The target is the DNA-binding protein YbaB from Pseudonocardiaceae.

Target sequence: MNGDVLDPDAARERLAAWRERAEQVAANTQAMSERINEVKVSASDPQGLAEVTVDSTGSLVDLRLTDEIKRKAPAVVARAVMTALGLARNQAADRSQEIVTDTLGADSAAGREIAQRLGDRLRSGPAAEEPATPARRPPDDDEDYDVTSDFRS

Starting minibinder sequence: GEEEEEEEVEEEIDALKEKFKSAVKNAMKKRKMSDKQKKAVEKIVKVILDEEEEEEEVEVDDVADLASDYVELSKFLKEQVEEVMEEYEEYISS

Predicted starting complex, target first:
Amino acid sequence: MNGDVLDPDAARERLAAWRERAEQVAANTQAMSERINEVKVSASDPQGLAEVTVDSTGSLVDLRLTDEIKRKAPAVVARAVMTALGLARNQAADRSQEIVTDTLGADSAAGREIAQRLGDRLRSGPAAEEPATPARRPPDDDEDYDVTSDFRS
Amino acid sequence: GEEEEEEEVEEEIDALKEKFKSAVKNAMKKRKMSDKQKKAVEKIVKVILDEEEEEEEVEVDDVADLASDYVELSKFLKEQVEEVMEEYEEYISS
Repeated sequence: MNGDVLDPDAARERLAAWRERAEQVAANTQAMSERINEVKVSASDPQGLAEVTVDSTGSLVDLRLTDEIKRKAPAVVARAVMTALGLARNQAADRSQEIVTDTLGADSAAGREIAQRLGDRLRSGPAAEEPATPARRPPDDDEDYDVTSDFRS
Repeated sequence: GEEEEEEEVEEEIDALKEKFKSAVKNAMKKRKMSDKQKKAVEKIVKVILDEEEEEEEVEVDDVADLASDYVELSKFLKEQVEEVMEEYEEYISS
């Protein structure tokens, strides 16, 4: 079958271009992944009750509460945490988008696709974007049972 | 002449593309990939081969999984390109 090879140098050049593109994609996605794994973003609610830190996946990795919570009802504190979490997730999306753009540049088709999907996912929230889930309530809460019978003290 | 030679080289390049795609498909059977990973491989293959592709909607379950999949699959596909290069050199040396 080698008699069908008319210009092996042209074929070698094309194969080398494919290899170079594959190397470029692999190196760029590895570099992006390493930088994204280092992202941690913190945000606080507007009342200064809670500070939340998330990683690039939007997962909560740290939560700090200030002494101001001592003068707030628990529901107010819970809402402050959820507000800080949303703010932190939005900032993590922005930071991750910057990392992808800075690391992969315009030459990587895979990097551009990943950057678009990362940005869309962090701002929308994963599947939780159902239309307006009304309050999702937490299952173990029953919550609001509200400590109305506060007889403990 | 030279125009005929240029056409025959493009046919050879097209055959190498099909050989690469077939090698990837066979290697995927050995690795037990999910449907999402198979779709990602197809997209990366087209990028590597510099083929045009219409945008198609892709469902993504988790952003971290998507980035991790692209890292793993791009390395796998680089290995497949290198194997095709080695087979080509053996072919033209025979």

All structures and binding effects described here are computed predictions, and none has been measured.

## Variant 1: L16S+E82Q

The binder's Leu16, in helix 1, rests against target Leu15 and Trp18, while its Glu82, in helix 3, forms a salt bridge with target Arg19. Against YbaB, L16S+E82Q makes for a worse predicted binder, so the starting design remains the baseline. The variant cannot be placed reliably on the target. Losing either hydrophobic cover or a charge pair could explain this.

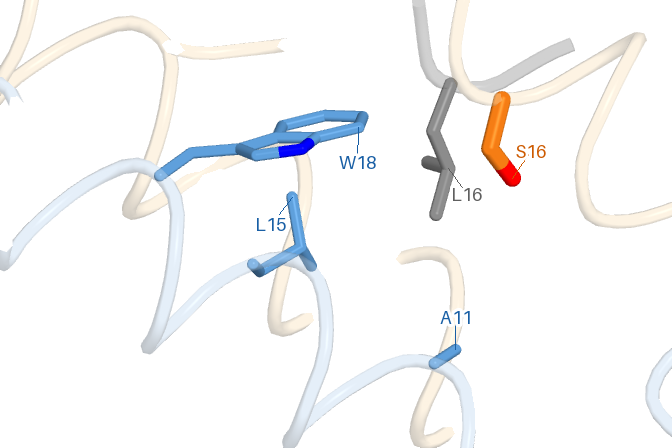
L16S, with the variant laid onto the earlier pose, showing the old side chain in gray, the new one in orange and target Ala11, Leu15 and Trp18 in blue. In every panel, a dashed line is a polar contact in that particular model; the discussion ignores those that don't recur across predictions.

## Variant 2: E12Y+L66E

Glu12 in binder helix 1 touches target Val5, and Leu66 in binder helix 3 lies against target Arg117. Predicted binding decreases with E12Y+L66E, and the pair is dropped. A glutamate might seem a natural partner for that arginine, but no dependable complex emerges to support the idea or to show which change does the harm.

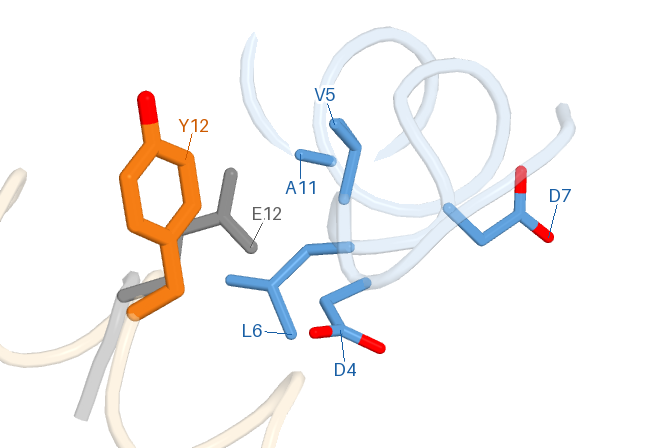
E12Y beside target Asp4, Val5, Leu6, Asp7 and Ala11.

## Variant 3: L49Y+S74G

Leu49 in binder helix 2 contacts target Trp18. Ser74 in binder helix 3 sits against target Val25 and Ala26 and hydrogen-bonds to Thr29. The computed outcome of L49Y+S74G is a loss of engagement, and the baseline stands. The binding geometry becomes uncertain. Glycine removes the hydroxyl and tends to loosen helices, though the bulkier tyrosine could also be responsible.

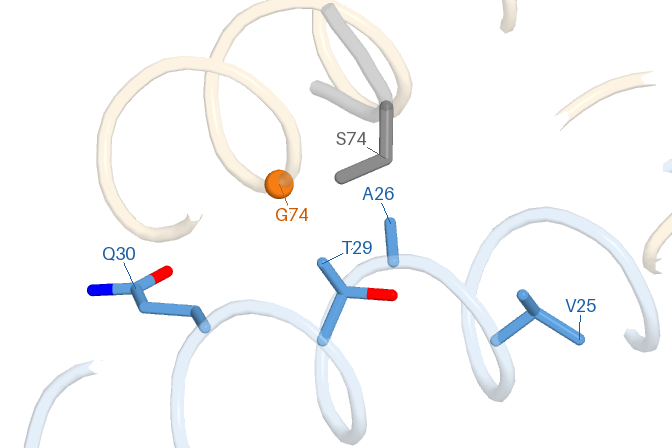
S74G with target Val25, Ala26, Thr29 and Gln30.

## Variant 4: K46A

Lys46, in binder helix 2, has no lasting contact with the target. K46A makes for a better predicted binder and becomes the baseline. The alanine has no lasting contact either, so the interface does not explain the gain. One possibility is that alanine, a good helix former, steadies helix 2.

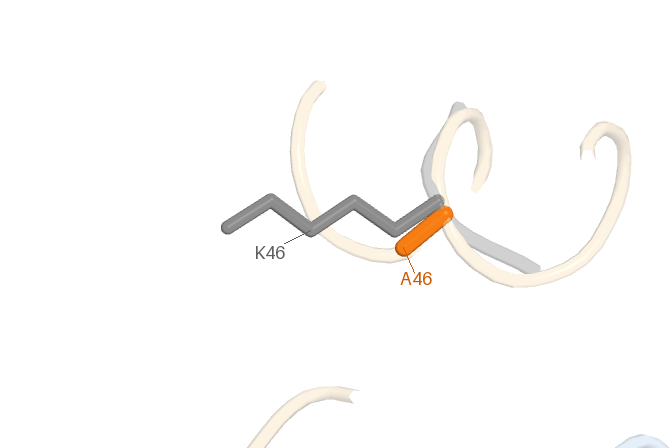
K46A, with the old binder laid onto the new pose and no target residue near enough to draw.

## Variant 5: E6G

Glu6 lies early in binder helix 1, without a regular partner on the target. The predicted change in binding for E6G is essentially none, and it is not kept. Glycine finds no partner either, which suggests that this side chain matters little to recognition.

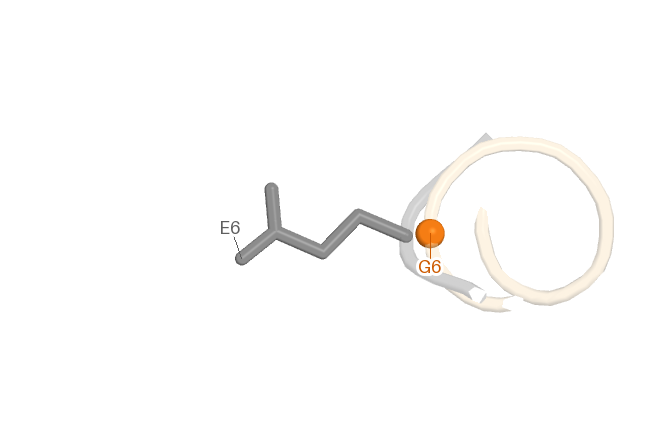
E6G, with the old binder laid onto the new pose and no target residue within drawing range.

## Variant 6: I44L+L49D

In binder helix 2, Ile44 grazes target Val25 and Leu49 leans on target Trp18. The modelled outcome of I44L+L49D is weaker engagement, so neither change is retained. Leu44 remains a marginal contact, while Asp49 hydrogen-bonds to the tryptophan. The binder shifts, gaining some helix 1 contacts, but its Leu16 leaves target Trp18 and its Glu89 loses a salt bridge to target Arg12. A hydrogen bond is probably poor compensation for nonpolar packing around the indole ring.

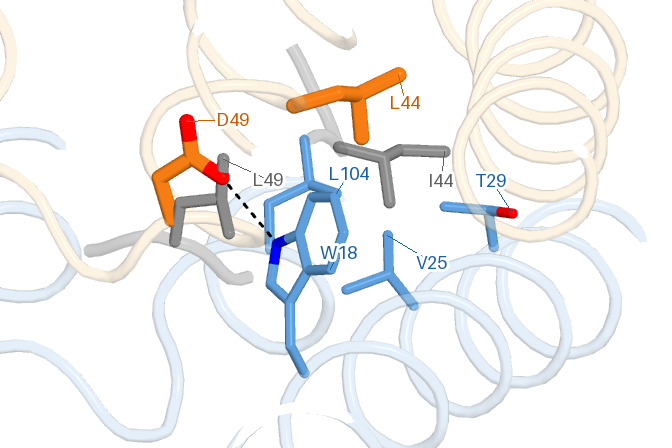
I44L+L49D with target Trp18, Val25, Thr29 and Leu104.

## Variant 7: E12I+I48V

Binder Glu12 now only brushes target Val5, whereas Ile48 in helix 2 nestles against target Trp18 and Ala22. E12I+I48V makes for a far worse predicted binder and is discarded. No trustworthy docking arrangement remains. Valine is just one carbon smaller than isoleucine, so the fit at position 48 may be exacting, but the change at position 12 cannot be excluded.

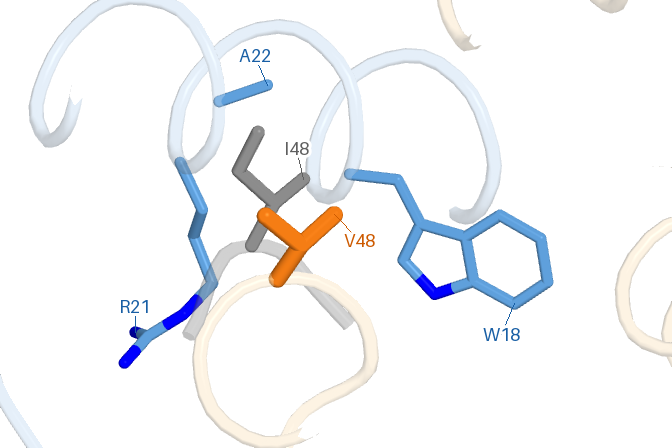
I48V near target Trp18, Arg21 and Ala22.

## Variant 8: K78E+E82Q

On binder helix 3, Lys78 lies along target Ala22 and Glu23, and Glu82 touches target Arg19 while sitting near that same Glu23. Predicted binding falls with K78E+E82Q, leaving the baseline in place. The complex is too uncertain to read, but a glutamate at 78 would plausibly repel target Glu23. E82Q has now appeared in two losing pairs without being tested alone.

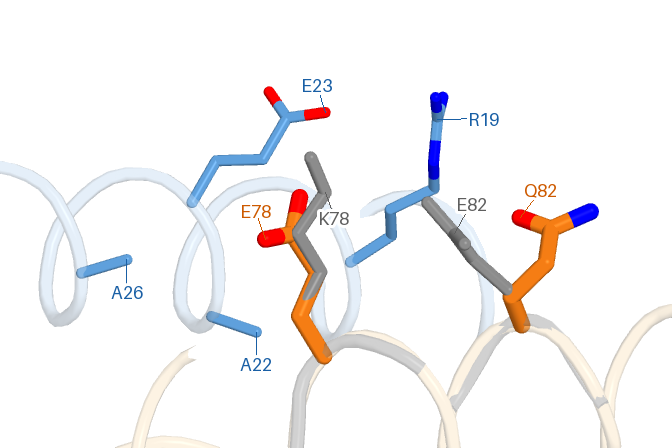
K78E+E82Q, laid onto the earlier pose, with target Arg19, Ala22, Glu23 and Ala26.

## Variant 9: K43W+V63P

In the current baseline, neither Lys43 in helix 2 nor Val63 at the start of helix 3 holds a persistent contact with the target. The predicted outcome of K43W+V63P is a large improvement in engagement, and both changes join K46A in the baseline.

Trp43 lies against target Ala109, Ala110 and Glu113, and Pro63 meets target Arg117, Leu118 and Arg121. The binder's loop residue Glu53 also gains a hydrogen bond to the backbone of target Ala109. The small alanines likely leave room for a broad ring, while proline is well tolerated in a helix's first turn and may stiffen it. Their contributions cannot be separated.

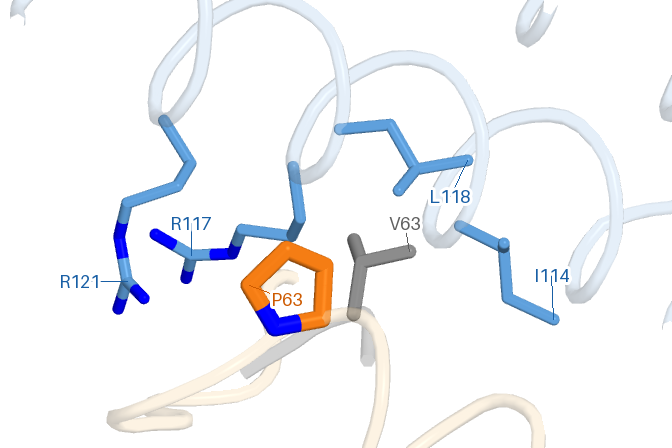
V63P, with the old binder laid onto the new pose, beside target Ile114, Arg117, Leu118 and Arg121.

## Variant 10: E55D+M85Y

The binder's loop residue Glu55 touches target Ala109 and pairs with Arg112, while Met85 in binder helix 3 contacts target Leu15 and Arg19. Computed binding stays about the same with E55D+M85Y, which is not adopted. Asp55 keeps the salt bridge but loses the alanine contact, and Tyr85 adds target Ala16 to the methionine's partners. Small gains and losses may cancel.

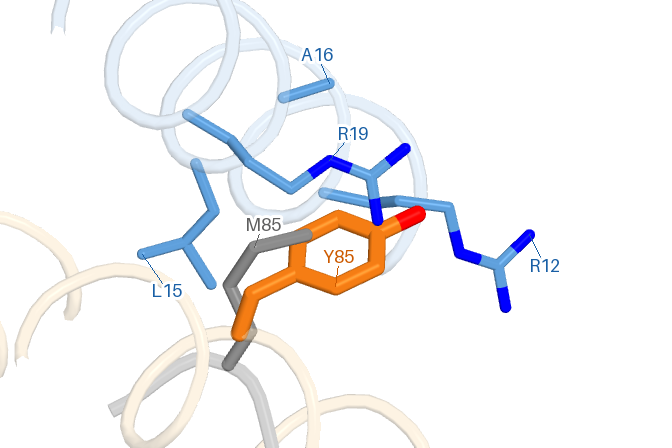
M85Y with target Arg12, Leu15, Ala16 and Arg19.

## Variant 11: V47E+M85E

Val47 in binder helix 2 sits on target Val25, and binder Met85 spans target Leu15 and Arg19. The expected outcome of V47E+M85E is a loss of engagement, so the baseline holds. Glu47 keeps its neighbour and adds a backbone hydrogen bond with target Arg21. Glu85 forms a salt bridge with target Arg19 but gives up Leu15, and binder Asp62 loses its bridge to target Arg121. The new polar contacts probably fail to repay the cost of putting charges on nonpolar surface.

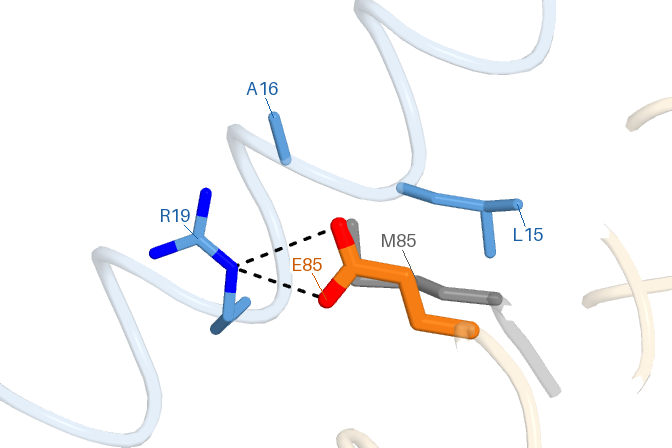
M85E with target Leu15, Ala16 and Arg19.

## Variant 12: A64F+A67I

Early in binder helix 3, Ala64 has no stable target contact and Ala67 only just reaches target Thr29, Met32 and Ile114. A64F+A67I makes for a far better predicted binder, and both changes are carried forward.

Phe64 now covers target Thr57 and Leu118, while Ile67 fits among target Met32, Ser33, Ile114 and Leu118. The larger side chains appear to fill a mostly hydrophobic space between target helices that the alanines leave open. Both add packing, so the credit belongs to the pair.

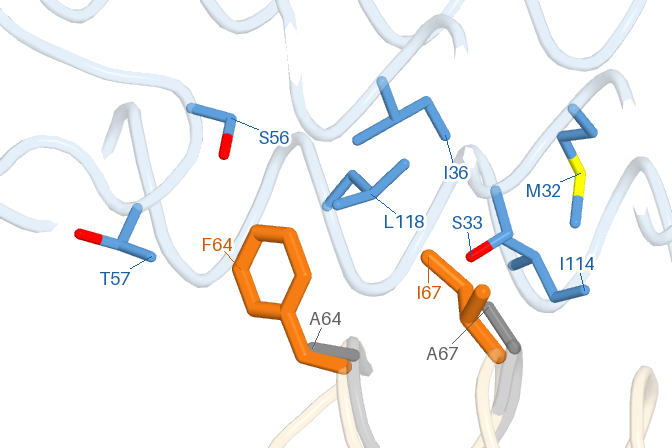
A64F+A67I among target Met32, Ser33, Ile36, Ser56, Thr57, Ile114 and Leu118.

## Variant 13: I13F+S74D

Ile13 in binder helix 1 lies against target Arg14, and binder Ser74 against target Val25 and Ala26. Predicted binding decreases with I13F+S74D, and the pair is set aside. Phe13 adds target Ala10 and Ala11, and Asp74 hydrogen-bonds to target Thr29. Farther away, however, binder Trp43 and Glu55 lose their hold on target Ala109. Either the extra bulk or a partly buried charge may disturb how the binder sits.

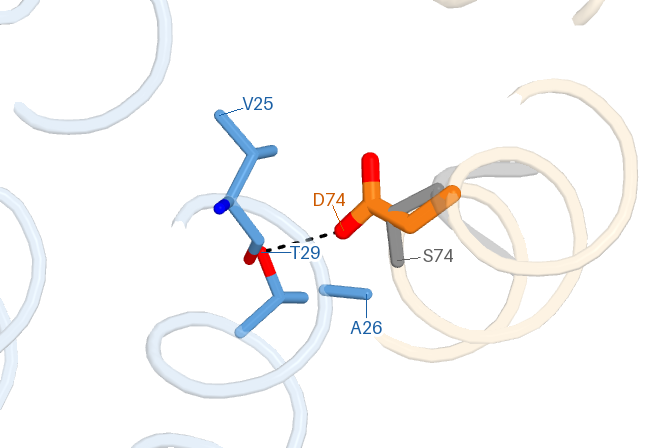
S74D with target Val25, Ala26 and Thr29.

## Variant 14: I48P+D61F

Binder Ile48 contacts target Trp18 and Ala22, while Asp61, in the loop before helix 3, has no consistent partner. The computed outcome of I48P+D61F is a large loss of engagement, and the baseline is kept. Pro48 loses the isoleucine's contacts, and Phe61 merely skims target Arg117. The binder moves, breaking the salt bridge from its Glu10 to target Arg14. Proline this late in helix 2 probably distorts the backbone as well as removing packing, although its effect is not isolated.

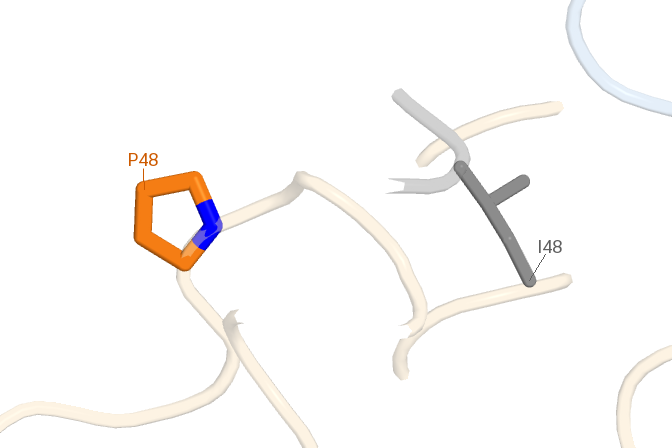
I48P, with the old binder laid onto the new pose and no target residue close enough to show.

## Variant 15: D50E

Asp50, in the loop just after binder helix 2, rests against target Arg21 and forms a salt bridge with it. D50E makes for an essentially unchanged binder in the prediction, so aspartate stays. Glutamate preserves both interactions, suggesting that either chain length can deliver the charge.

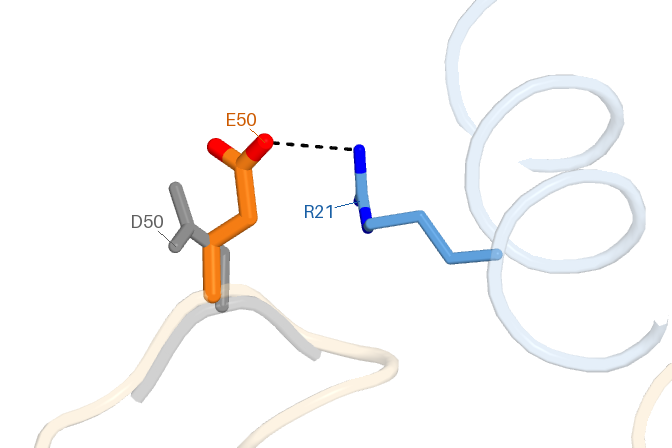
D50E beside target Arg21.

## Variant 16: S74Y

Binder Ser74 faces Val25 and Ala26 on the neighbouring target helix. Predicted binding drops sharply with S74Y, which is rejected. Tyrosine touches the same residues, but binder Lys75 loses its hydrogen bond to target Gln30, and binder Val58 its backbone hydrogen bond to target Glu113. The ring likely needs more room than these closely packed helices allow.

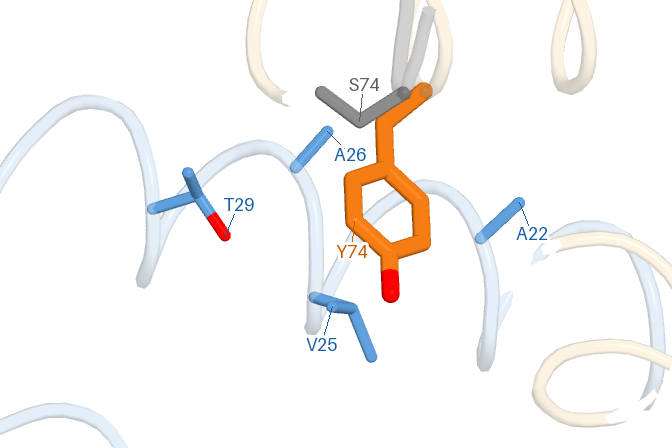
S74Y with target Ala22, Val25, Ala26 and Thr29.

## The resulting design

The best design is variant 12, which carries K43W+K46A+V63P+A64F+A67I. It is predicted to bind far better than the start, with a confidently modelled interface.

Final sequence: GEEEEEEEVEEEIDALKEKFKSAVKNAMKKRKMSDKQKKAVEWIVAVILDEEEEEEEVEVDDPFDLISDYVELSKFLKEQVEEVMEEYEEYISS

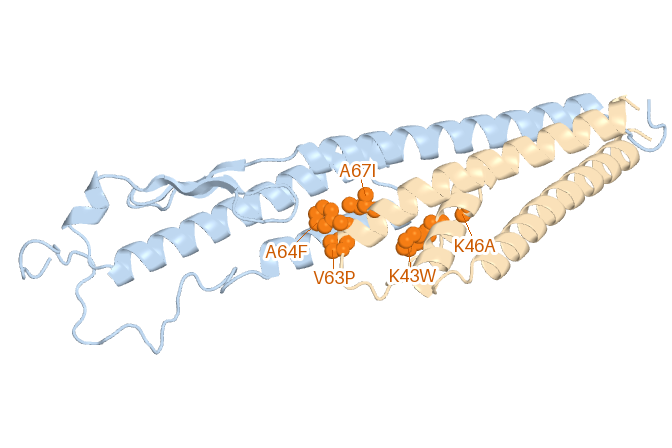
The whole final complex, with the target in pale blue, the binder in pale orange and the side chains that differ from the start as orange spheres.

## What YbaB wants from a binder

The predictions most strongly favor added nonpolar packing along the target's Ala109 to Arg121 stretch and the adjoining Met32 and Thr57. On the binder, that means a broad aromatic at 43 together with proline at 63, and an aromatic at 64 together with a branched aliphatic at 67. Alanine at 46 is also favored, without a direct contact.

Around target Leu15, Trp18, Ala22 and Val25, they favor keeping hydrophobic side chains at binder positions 16, 47, 48, 49 and 85, although this evidence comes from paired changes. Position 74 does best as the small, neutral serine. Acidic binder residues at 10, 50, 55, 62, 82 and 89 pair with target arginines in the final model, and either acid serves at 50.

The predictions argue against bulk at 74 and, less directly, against shortening Ile48 or replacing it with proline, placing an acid at 78 beside target Glu23, and trading hydrophobic packing for charged side chains, even when those make a new hydrogen bond or salt bridge.